# Nanobody replacements against an ArsR family regulator

The target was an ArsR family transcriptional regulator from Euryarchaeota.

Target sequence: MKKETIDLFFSTKTLQIFLKMDEEDYVANIRHKVGCMYSYTTAKMRAFEKLGLVTSERKGRVVWYKLTDRGRVLREKLKDLVEG

Starting nanobody, numbered sequentially: EVQLVESGGGLVQTGGSLRLSCTASGSISSFFSMGWYRQVPGTQYELVAGILSDGTTIYEDSVKGRFTISRDNAKNTLYLQMNSLKPEDTGMYYCAGILRRTLRDSWGQGTQVTVSS

Here is the predicted structure of the unmutated complex.
């Protein structure tokens, strides 16, 4: 099992970053919502992209991340497990 | 808060077995996920085995087939059955979980496992 996948289920900050991002969002906004470091949030967003859960696009001076279909499906499963 | 207390560690020979227990002060159904972590001196904590609230289990590749995580909801206890132990399994083992309502973790104080050659 990849470390990045393990973090989604077993790391509180990774879980919070993924659950609290908007459908399309950027690191400065996400880190504010979660209360963690910019560099940490950037690293997690890159890991989510590696897993195919988000895609990235530069819009002006900011890199934006958008959930993929796979990302949305996984996020719904995680929400069910949290609430369940 | 839910407190976690580990037990069952000790000294064992290569090829031996140990069963670790983690008893919660409250219902283990409060956890989104629970797991066993180990720390080898000079390294980060690594997840050895994990279990999600729906019963899904996950194992580190190096222990797959040798270790089994399980839980007993009636006893509020998480277990790690460790078979075919190797010297590289030596380390401090921690029980930890993420609480559903707060998404914060709770950690035990650890139990030492030492595997002699």
């Amino acid at each position: 099992m990849k470390k990045e996948t393990i973090d989604l289920f077993f790391s509180t900050k990774t879980l919070q970053i993924f659950l609290k991002m908007d459908e399309e969002d950027y690191v400065a906004n996400i880190r504010h919502k979660v209360g963690c470091m910019y560099s940490y949030t950037t690293a997690k967003m890159r890991a989510f992209e590696k897993l195919g859960l988000v895609t990235s696009e530069r819009k002006g001076r900011v890199v934006w991340y958008k959930l993929t279909d796979r990302g949305r499906v996984l996020r719904e499963k995680l929400k069910d497990l949290v609430e369940g | 808060e839910v407190q976690l207390v580990e037990s069952g560690g000790g000294l064992v020979q290569t090829g031996g077995s140990l069963r670790l227990s983690c008893t919660a002060s409250g219902s283990i159904s409060s956890f989104f996920s629970m797991g066993w972590y180990r720390q080898v001196p000079g390294t980060q904590y690594e997840l050895v085995a994990g279990i999600l609230s729906d019963g899904t289990t996950i194992y580190e590749d190096s222990v797959k087939g040798r270790f089994t995580i399980s839980r007993d909801n009636a006893k509020n206890t998480l277990y790690l059955q460790m078979n075919s132990l190797k010297p590289e399994d030596t380390g401090m083992y921690y029980c930890a979980g993420i609480l559903r309502r707060t998404l914060r973790d709770s950690w035990g104080q650890g139990t030492q496992v030492t595997v002699s050659s």

All structures and binding outcomes reported here were computed rather than measured.

## Mutant 1: glycine 50 to alanine, serine 53 to aspartate, aspartate 54 to leucine, arginine 100 to lysine

In the starting binder, the first baseline, Gly50 grazed target Phe10, Ser53 and Asp54 met target Leu81, and Arg100 lay against target Val82. The replacements were predicted to strongly disfavor binding. No reliable pose emerged, leaving the cause unresolved.

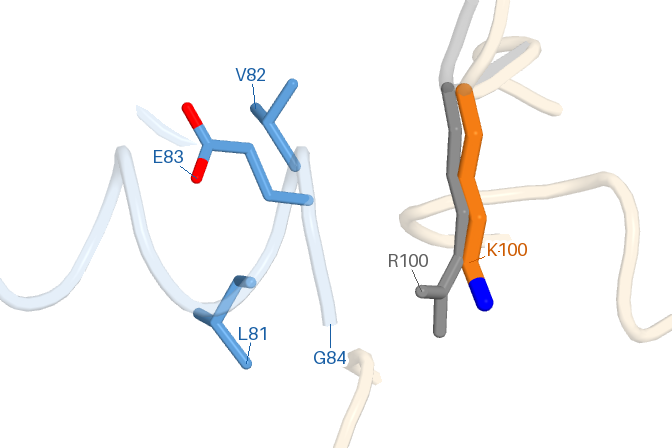
Arginine 100 to lysine, overlaid on the baseline pose near target Leu81, Val82 and Glu83 (old side chain gray, new orange, target blue). These views use one predicted model apiece and draw its polar contacts as dashes; the text counts only contacts that most of the models share.

## Mutant 2: serine 30 to arginine, isoleucine 58 to threonine, arginine 100 to alanine, arginine 101 to lysine

Binder Ile58 contacted target Met1, Ile6 and Phe10, and Arg100 target Val82; Ser30 and Arg101 had no stable partners. Predicted engagement improved, and this mutant became the baseline. Thr58 kept target Ile6 and Phe10 and hydrogen-bonded to target Asp7, Ala100 retained target Val82, and binder Asp54 gained a salt bridge to target Lys77. These polar pairings may have helped, although no replacement was isolated.

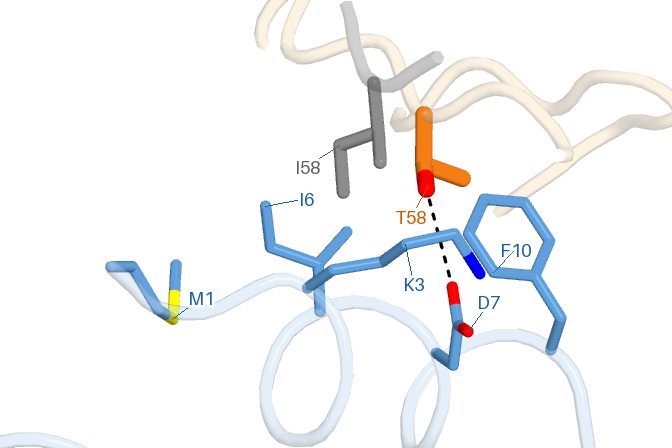
Isoleucine 58 to threonine, with target Ile6, Asp7 and Phe10.

## Mutant 3: isoleucine 98 to tyrosine, alanine 100 to isoleucine

In the binder's CDR3 loop, Ile98 rested on target Phe10, Ser11 and Thr12, and Ala100 on target Val82. The mutant was flagged as probably far looser than the baseline. It could not be placed with confidence, perhaps because the added bulk crowded the interface.

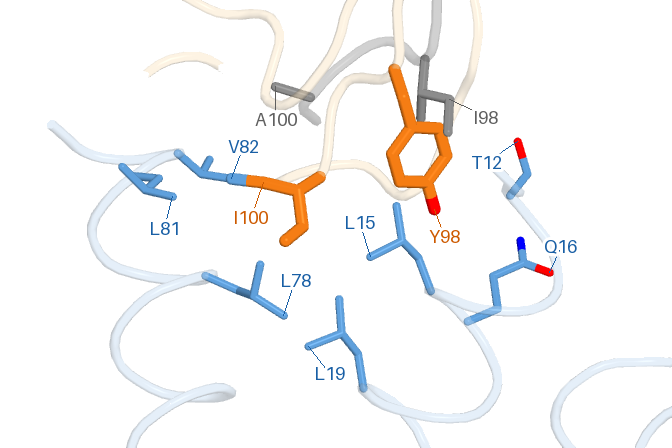
Isoleucine 98 to tyrosine and alanine 100 to isoleucine, with target Thr12, Leu15 and Val82.

## Mutant 4: serine 53 to threonine, aspartate 54 to glutamine, threonine 57 to serine, isoleucine 98 to methionine

Binder Asp54 paired with target Lys77, Ser53 and Thr57 brushed target Leu81 and Ile6, respectively, and Ile98 covered target Phe10 through Thr12. The replacements probably left the binder holding less tightly. Met98 additionally reached target Leu15, but the other new residues made no lasting contact, and binder Thr58 lost its hydrogen bond. Neutral glutamine cannot form a salt bridge, which plausibly contributed.

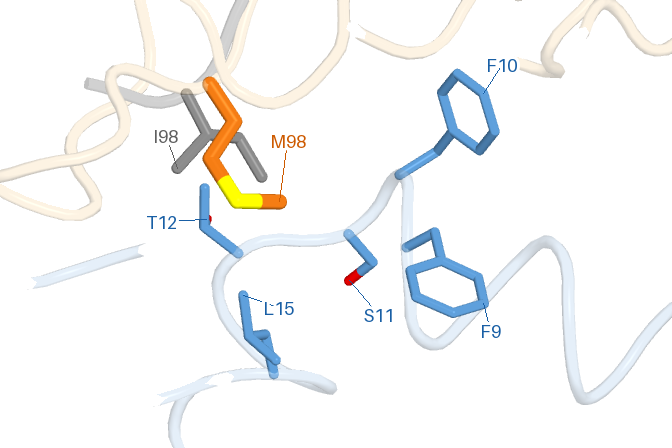
Isoleucine 98 to methionine, with target Phe10, Thr12 and Leu15.

## Mutant 5: phenylalanine 32 to isoleucine, isoleucine 98 to serine, leucine 103 to histidine, arginine 104 to threonine

Binder Phe32 occupied a hydrophobic patch of target Phe9, Leu15, Leu78, Leu81 and Val82. Ile98 met target Phe10 through Thr12, Leu103 target Leu15, Gln16 and Val82, and Arg104 faintly target Thr12. Predicted affinity fell sharply. No dependable pose was found; too much nonpolar surface may have been removed at once.

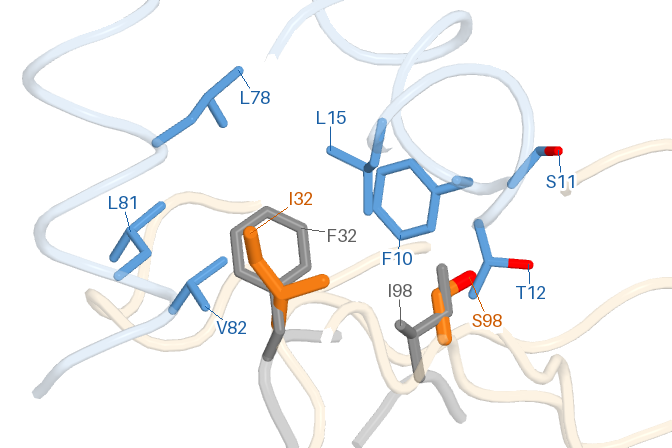
Phenylalanine 32 to isoleucine and isoleucine 98 to serine, with target Phe10, Leu15 and Leu81.

## Mutant 6: isoleucine 28 to leucine, threonine 58 to valine, leucine 99 to arginine, threonine 102 to tyrosine

Of these binder residues, only Thr58 steadily engaged the target, at Ile6, Asp7 and Phe10. Against the baseline, the mutant lost heavily on predicted affinity. Val58 touched target Met1 and Phe10 but lacked a hydroxyl for target Asp7, and the salt bridge to target Lys77 disappeared. Both polar losses may have mattered.

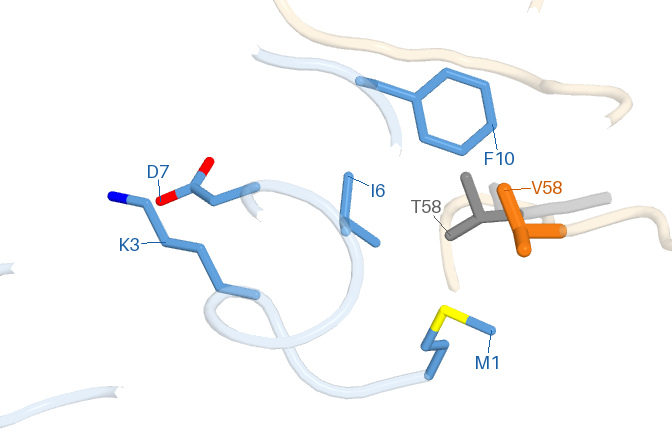
Threonine 58 to valine, with target Met1, Asp7 and Phe10.

## Mutant 7: methionine 34 to valine, threonine 58 to methionine

Binder Met34 skimmed target Phe10, while Thr58 hydrogen-bonded to target Asp7. The pair had a roughly neutral predicted influence on binding, and the baseline stood. Val34 remained marginal, and Met58 spread over target Met1, Phe9 and Phe10. Its longer, flexible side chain may have offset the missing hydrogen bond through packing.

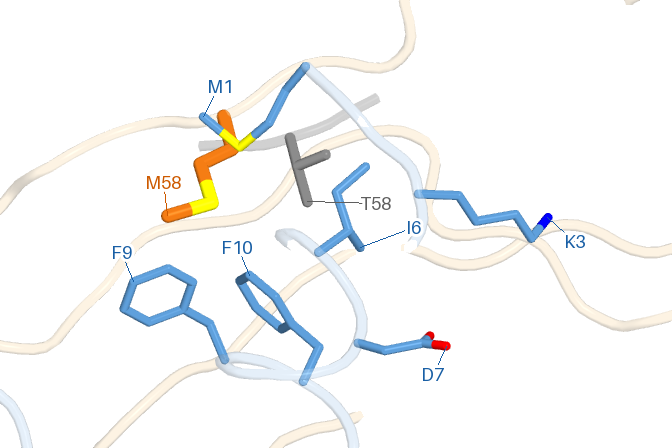
Threonine 58 to methionine, with target Met1, Phe9 and Phe10.

## Mutant 8: isoleucine 28 to leucine, threonine 58 to valine

Binder Ile28 had no stable partner, whereas Thr58 contacted target Ile6, Asp7 and Phe10. Predicted engagement was greatly reduced. Val58 again shifted to target Met1 and Phe10, and the bridge to target Lys77 broke. Mutant 6's other replacements were thus unnecessary for a large loss. Valine, lacking threonine's hydroxyl and methionine's reach, was the likelier cause, since Leu28 made no steady contact.

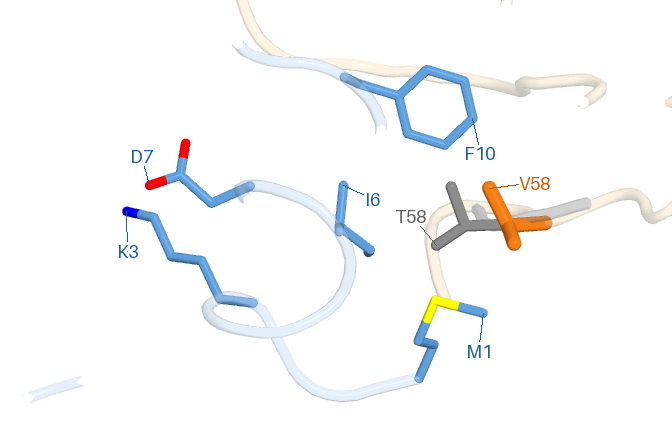
Threonine 58 to valine, with target Ile6, Asp7 and Phe10.

## Mutant 9: methionine 34 to threonine, glycine 50 to phenylalanine, tyrosine 59 to aspartate, aspartate 105 to arginine

Binder Met34 and Gly50 bordered target Phe10, Tyr59 grazed target Lys3, and Asp105 lay against target Thr12. This mutant was flagged as probably much looser. It yielded no trustworthy pose. Crowding at position 50 and charge reversal at 105 were both possible causes.

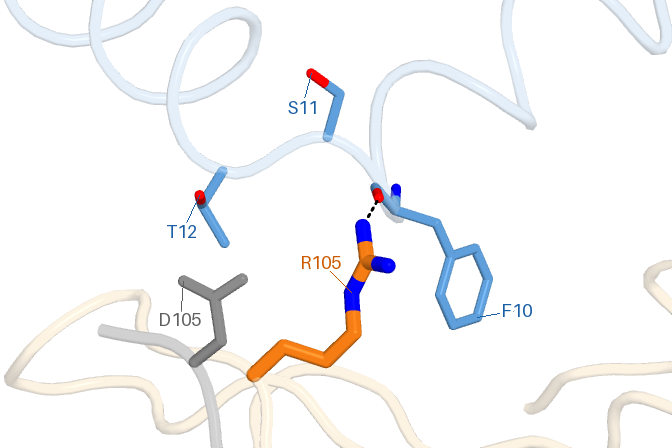
Aspartate 105 to arginine, with target Phe10, Ser11 and Thr12.

## Mutant 10: aspartate 54 to tyrosine, arginine 104 to tyrosine

Binder Asp54 contacted target Lys77 and Leu81, and Arg104 brushed target Thr12. The tyrosines probably left the binder holding far less tightly. Tyr54 kept target Leu81 but lost the salt bridge, while Tyr104 only skimmed target Thr12 and Gln16. As in mutant 4, the result suggested a preference for negative charge at 54.

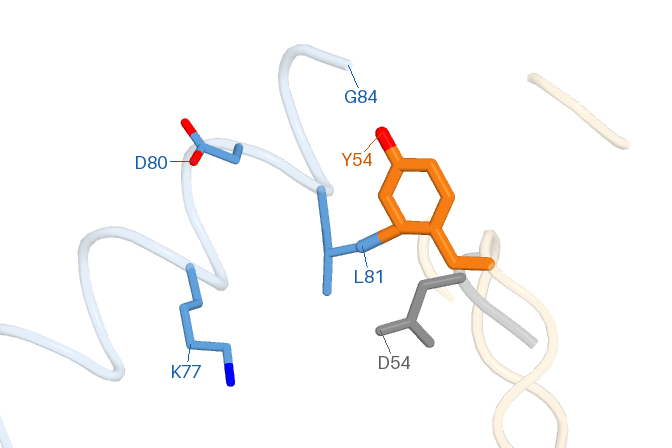
Aspartate 54 to tyrosine, with target Lys77 and Leu81.

## Mutant 11: serine 33 to threonine, threonine 58 to valine, alanine 100 to serine, threonine 102 to tyrosine

Binder Ser33 met target Phe10, Thr58 target Ile6, Asp7 and Phe10, and Ala100 target Val82; Thr102 had no steady partner. Predicted affinity dropped steeply. Thr33 kept its contact, Ser100 loosened from target Val82, and the bonds to target Asp7, Gln16 and Lys77 vanished. Recurring without Leu28, this pattern further implicated Val58.

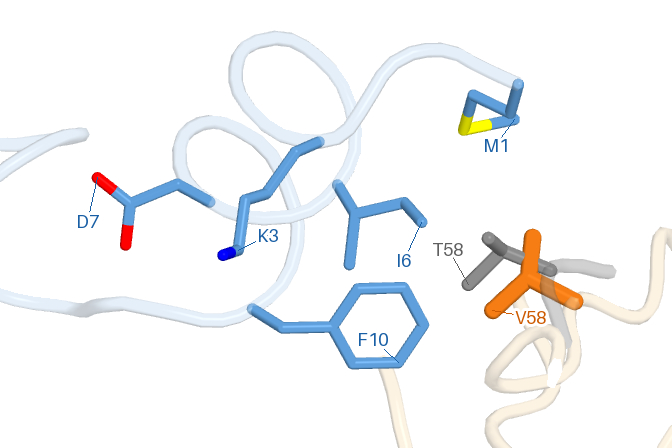
Threonine 58 to valine, with target Met1, Ile6 and Asp7.

## Mutant 12: threonine 58 to glycine, leucine 99 to arginine, alanine 100 to serine, lysine 101 to arginine

Binder Thr58 engaged target Ile6, Asp7 and Phe10; Ala100 and, faintly, Lys101 met target Val82; Leu99 lacked stable contacts. The mutant lost to the baseline on predicted affinity. Arg101 hydrogen-bonded to the backbone of target Val82 and Glu83, but Gly58 and Ser100 kept only glancing contacts. Their reduced packing probably outweighed that gain.

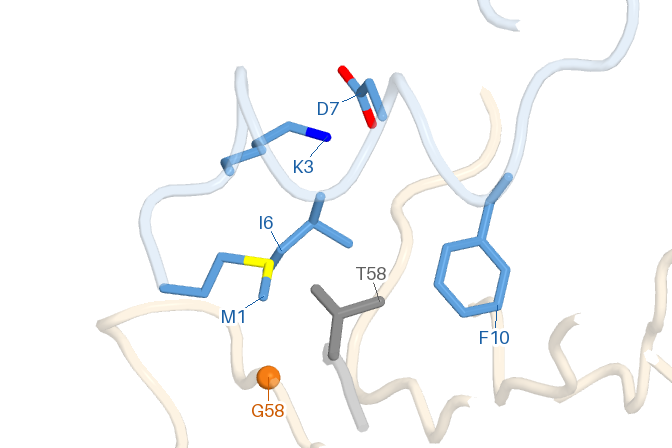
Threonine 58 to glycine, with target Met1, Ile6 and Asp7.

## Mutant 13: phenylalanine 32 to methionine, glycine 50 to tryptophan, serine 53 to tyrosine, tyrosine 59 to serine

Binder Phe32 filled the hydrophobic patch, while Gly50, Ser53 and Tyr59 grazed target Phe10, Leu81 and Lys3, respectively. The replacements were predicted to strongly disfavor binding. As with every mutant that enlarged Gly50, no credible pose emerged, hinting at limited room there, although other replacements always accompanied it.

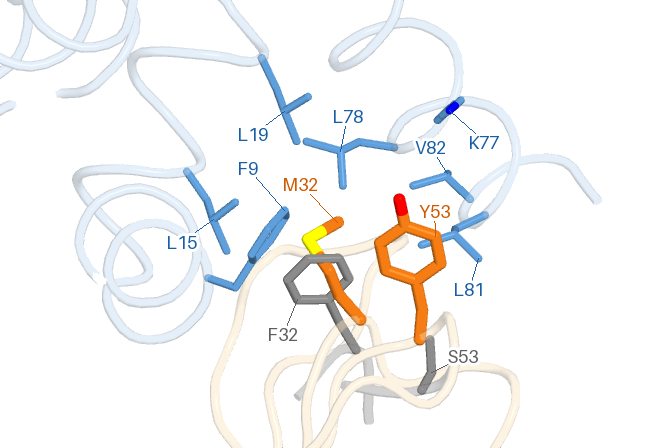
Phenylalanine 32 to methionine and serine 53 to tyrosine, with target Phe9, Leu15 and Leu81.

## Mutant 14: serine 29 to threonine, isoleucine 98 to glutamine

Binder Ser29 had no stable partner, and Ile98 covered target Phe10 through Thr12. Predicted engagement improved, making this the new baseline. Gln98 retained target Phe10 and hydrogen-bonded to target Thr12 and the target Phe9 backbone, while binder Lys101 gained a backbone bond to target Val82. Thr29 stayed unengaged, so an amide suited to this partly polar surface was the likelier contributor.

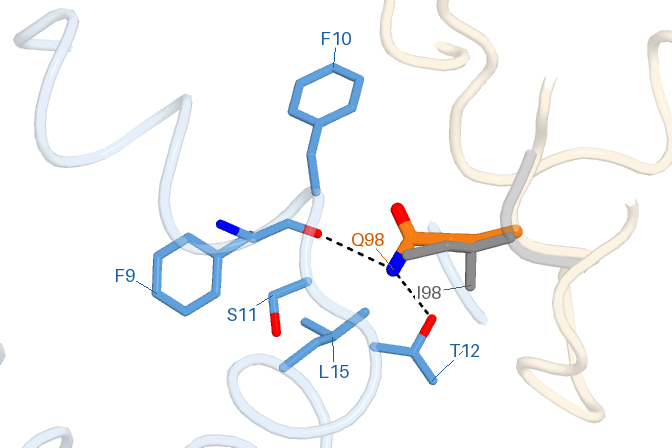
Isoleucine 98 to glutamine, with target Phe9, Phe10 and Thr12.

## Mutant 15: glutamine 98 to isoleucine, alanine 100 to arginine, lysine 101 to arginine, arginine 104 to lysine

Binder Gln98 bonded to target Phe9 and Thr12, Ala100 skimmed target Leu81 and Val82, Lys101 met target Val82 and Glu83, and Arg104 was unengaged. The mutant was flagged as probably indistinguishable from the baseline, which was retained. Ile98 lost glutamine's hydrogen bonds, but new ones from binder Arg100 to the target Leu81 backbone and from binder Leu103 to target Thr12 may have compensated.

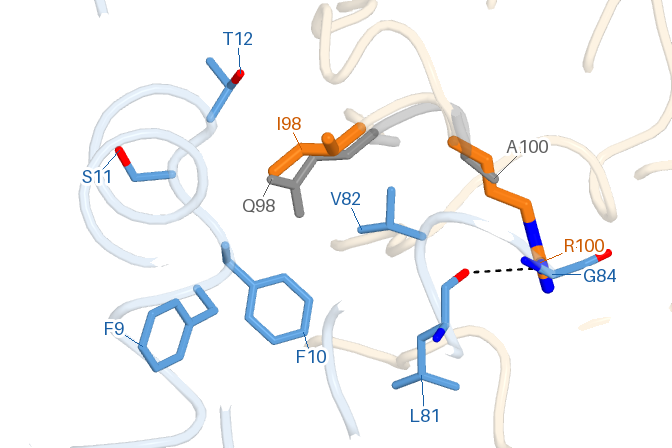
Glutamine 98 to isoleucine and alanine 100 to arginine, with target Phe10, Thr12 and Leu81.

## Mutant 16: serine 33 to isoleucine, threonine 57 to isoleucine, glutamine 98 to isoleucine, lysine 101 to arginine

Binder Ser33 and Gln98 flanked target Phe10, Thr57 brushed target Ile6, and Lys101 met target Val82 and Glu83. The replacements probably left the binder holding more tightly, and they entered the baseline. Ile33 and Ile98 both contacted target Phe10, Arg101 added a bond to the target Glu83 backbone, and Ile57 was unengaged. Binder framework residue Tyr37 newly met target Phe10 and hydrogen-bonded to target Asp7. A more hydrophobic enclosure around that phenylalanine may have contributed.

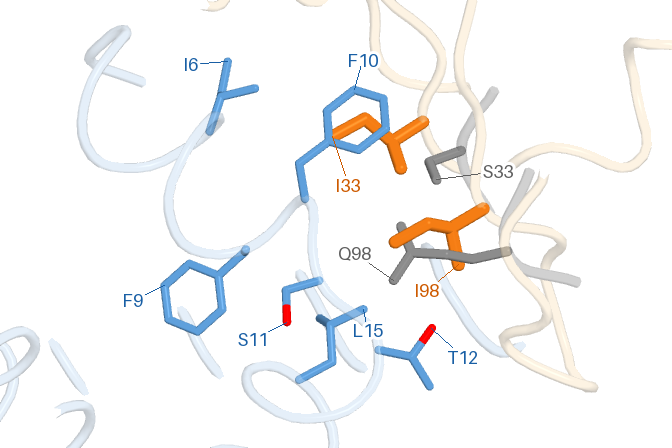
Glutamine 98 to isoleucine and serine 33 to isoleucine, with target Phe10 and Ser11.

## Mutant 17: phenylalanine 32 to leucine, threonine 56 to asparagine

Binder Phe32 rested on target Leu15, Leu81 and Val82, while Thr56 grazed target Met1, Ile6 and Lys77. Predicted affinity went down. Leu32 kept the same partners and Asn56 bonded to the target Met1 backbone, but binder Arg101 lost its backbone bond to target Val82, and Leu103 its packing there. The smaller leucine may have supported CDR3 less well.

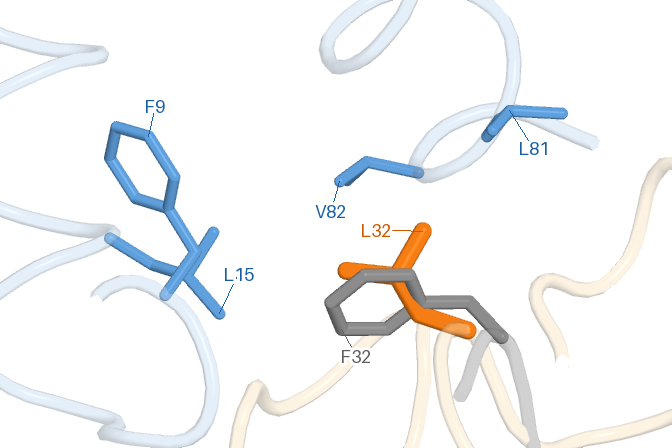
Phenylalanine 32 to leucine, with target Leu15, Leu81 and Val82.

## Final design and target preferences

Mutant 16 was the best design, predicted to bind far better than the start. It carried Thr29, Arg30, Ile33, Ile57, Thr58 and Ala100, with positions 98 and 101 back at their original residues.

Final sequence: EVQLVESGGGLVQTGGSLRLSCTASGSITRFFIMGWYRQVPGTQYELVAGILSDGTITYEDSVKGRFTISRDNAKNTLYLQMNSLKPEDTGMYYCAGILARTLRDSWGQGTQVTVSS

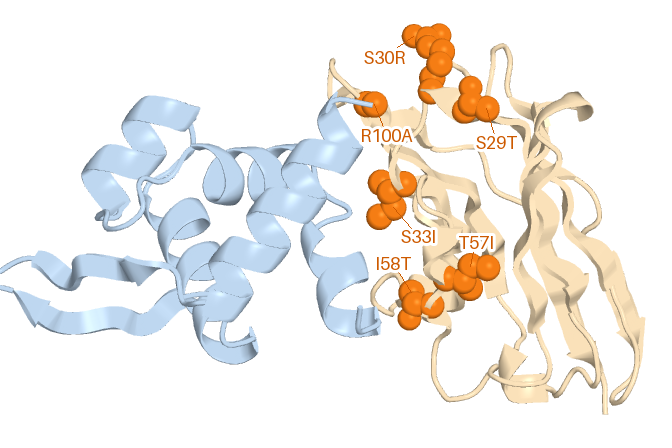
The final complex, with target pale blue, binder pale orange and side chains differing from the start as orange spheres.

The predictions favored a hydrophobic enclosure for target Phe10, supplied by binder Ile33, Tyr37, Leu47, Ala96 and Ile98, although glutamine also served at 98. They favored aromatic Phe32 against target Leu15, Leu81 and Val82, with binder Ala100 and Leu103 also covering target Val82 and Arg101 bonding to the adjoining target backbone.

Favored polar features were acidic Asp54 opposite target Lys77 and a small hydroxyl side chain at 58, where methionine was tolerated. In the final model, binder Thr58 bonded to the target Lys3 backbone, Tyr37 to target Asp7, and Glu60 formed a salt bridge with target Lys3.

With the caveat that no replacement was tested alone, the predictions argued against valine or glycine at binder position 58, removing the charge at 54, enlarging Gly50 and replacing Phe32.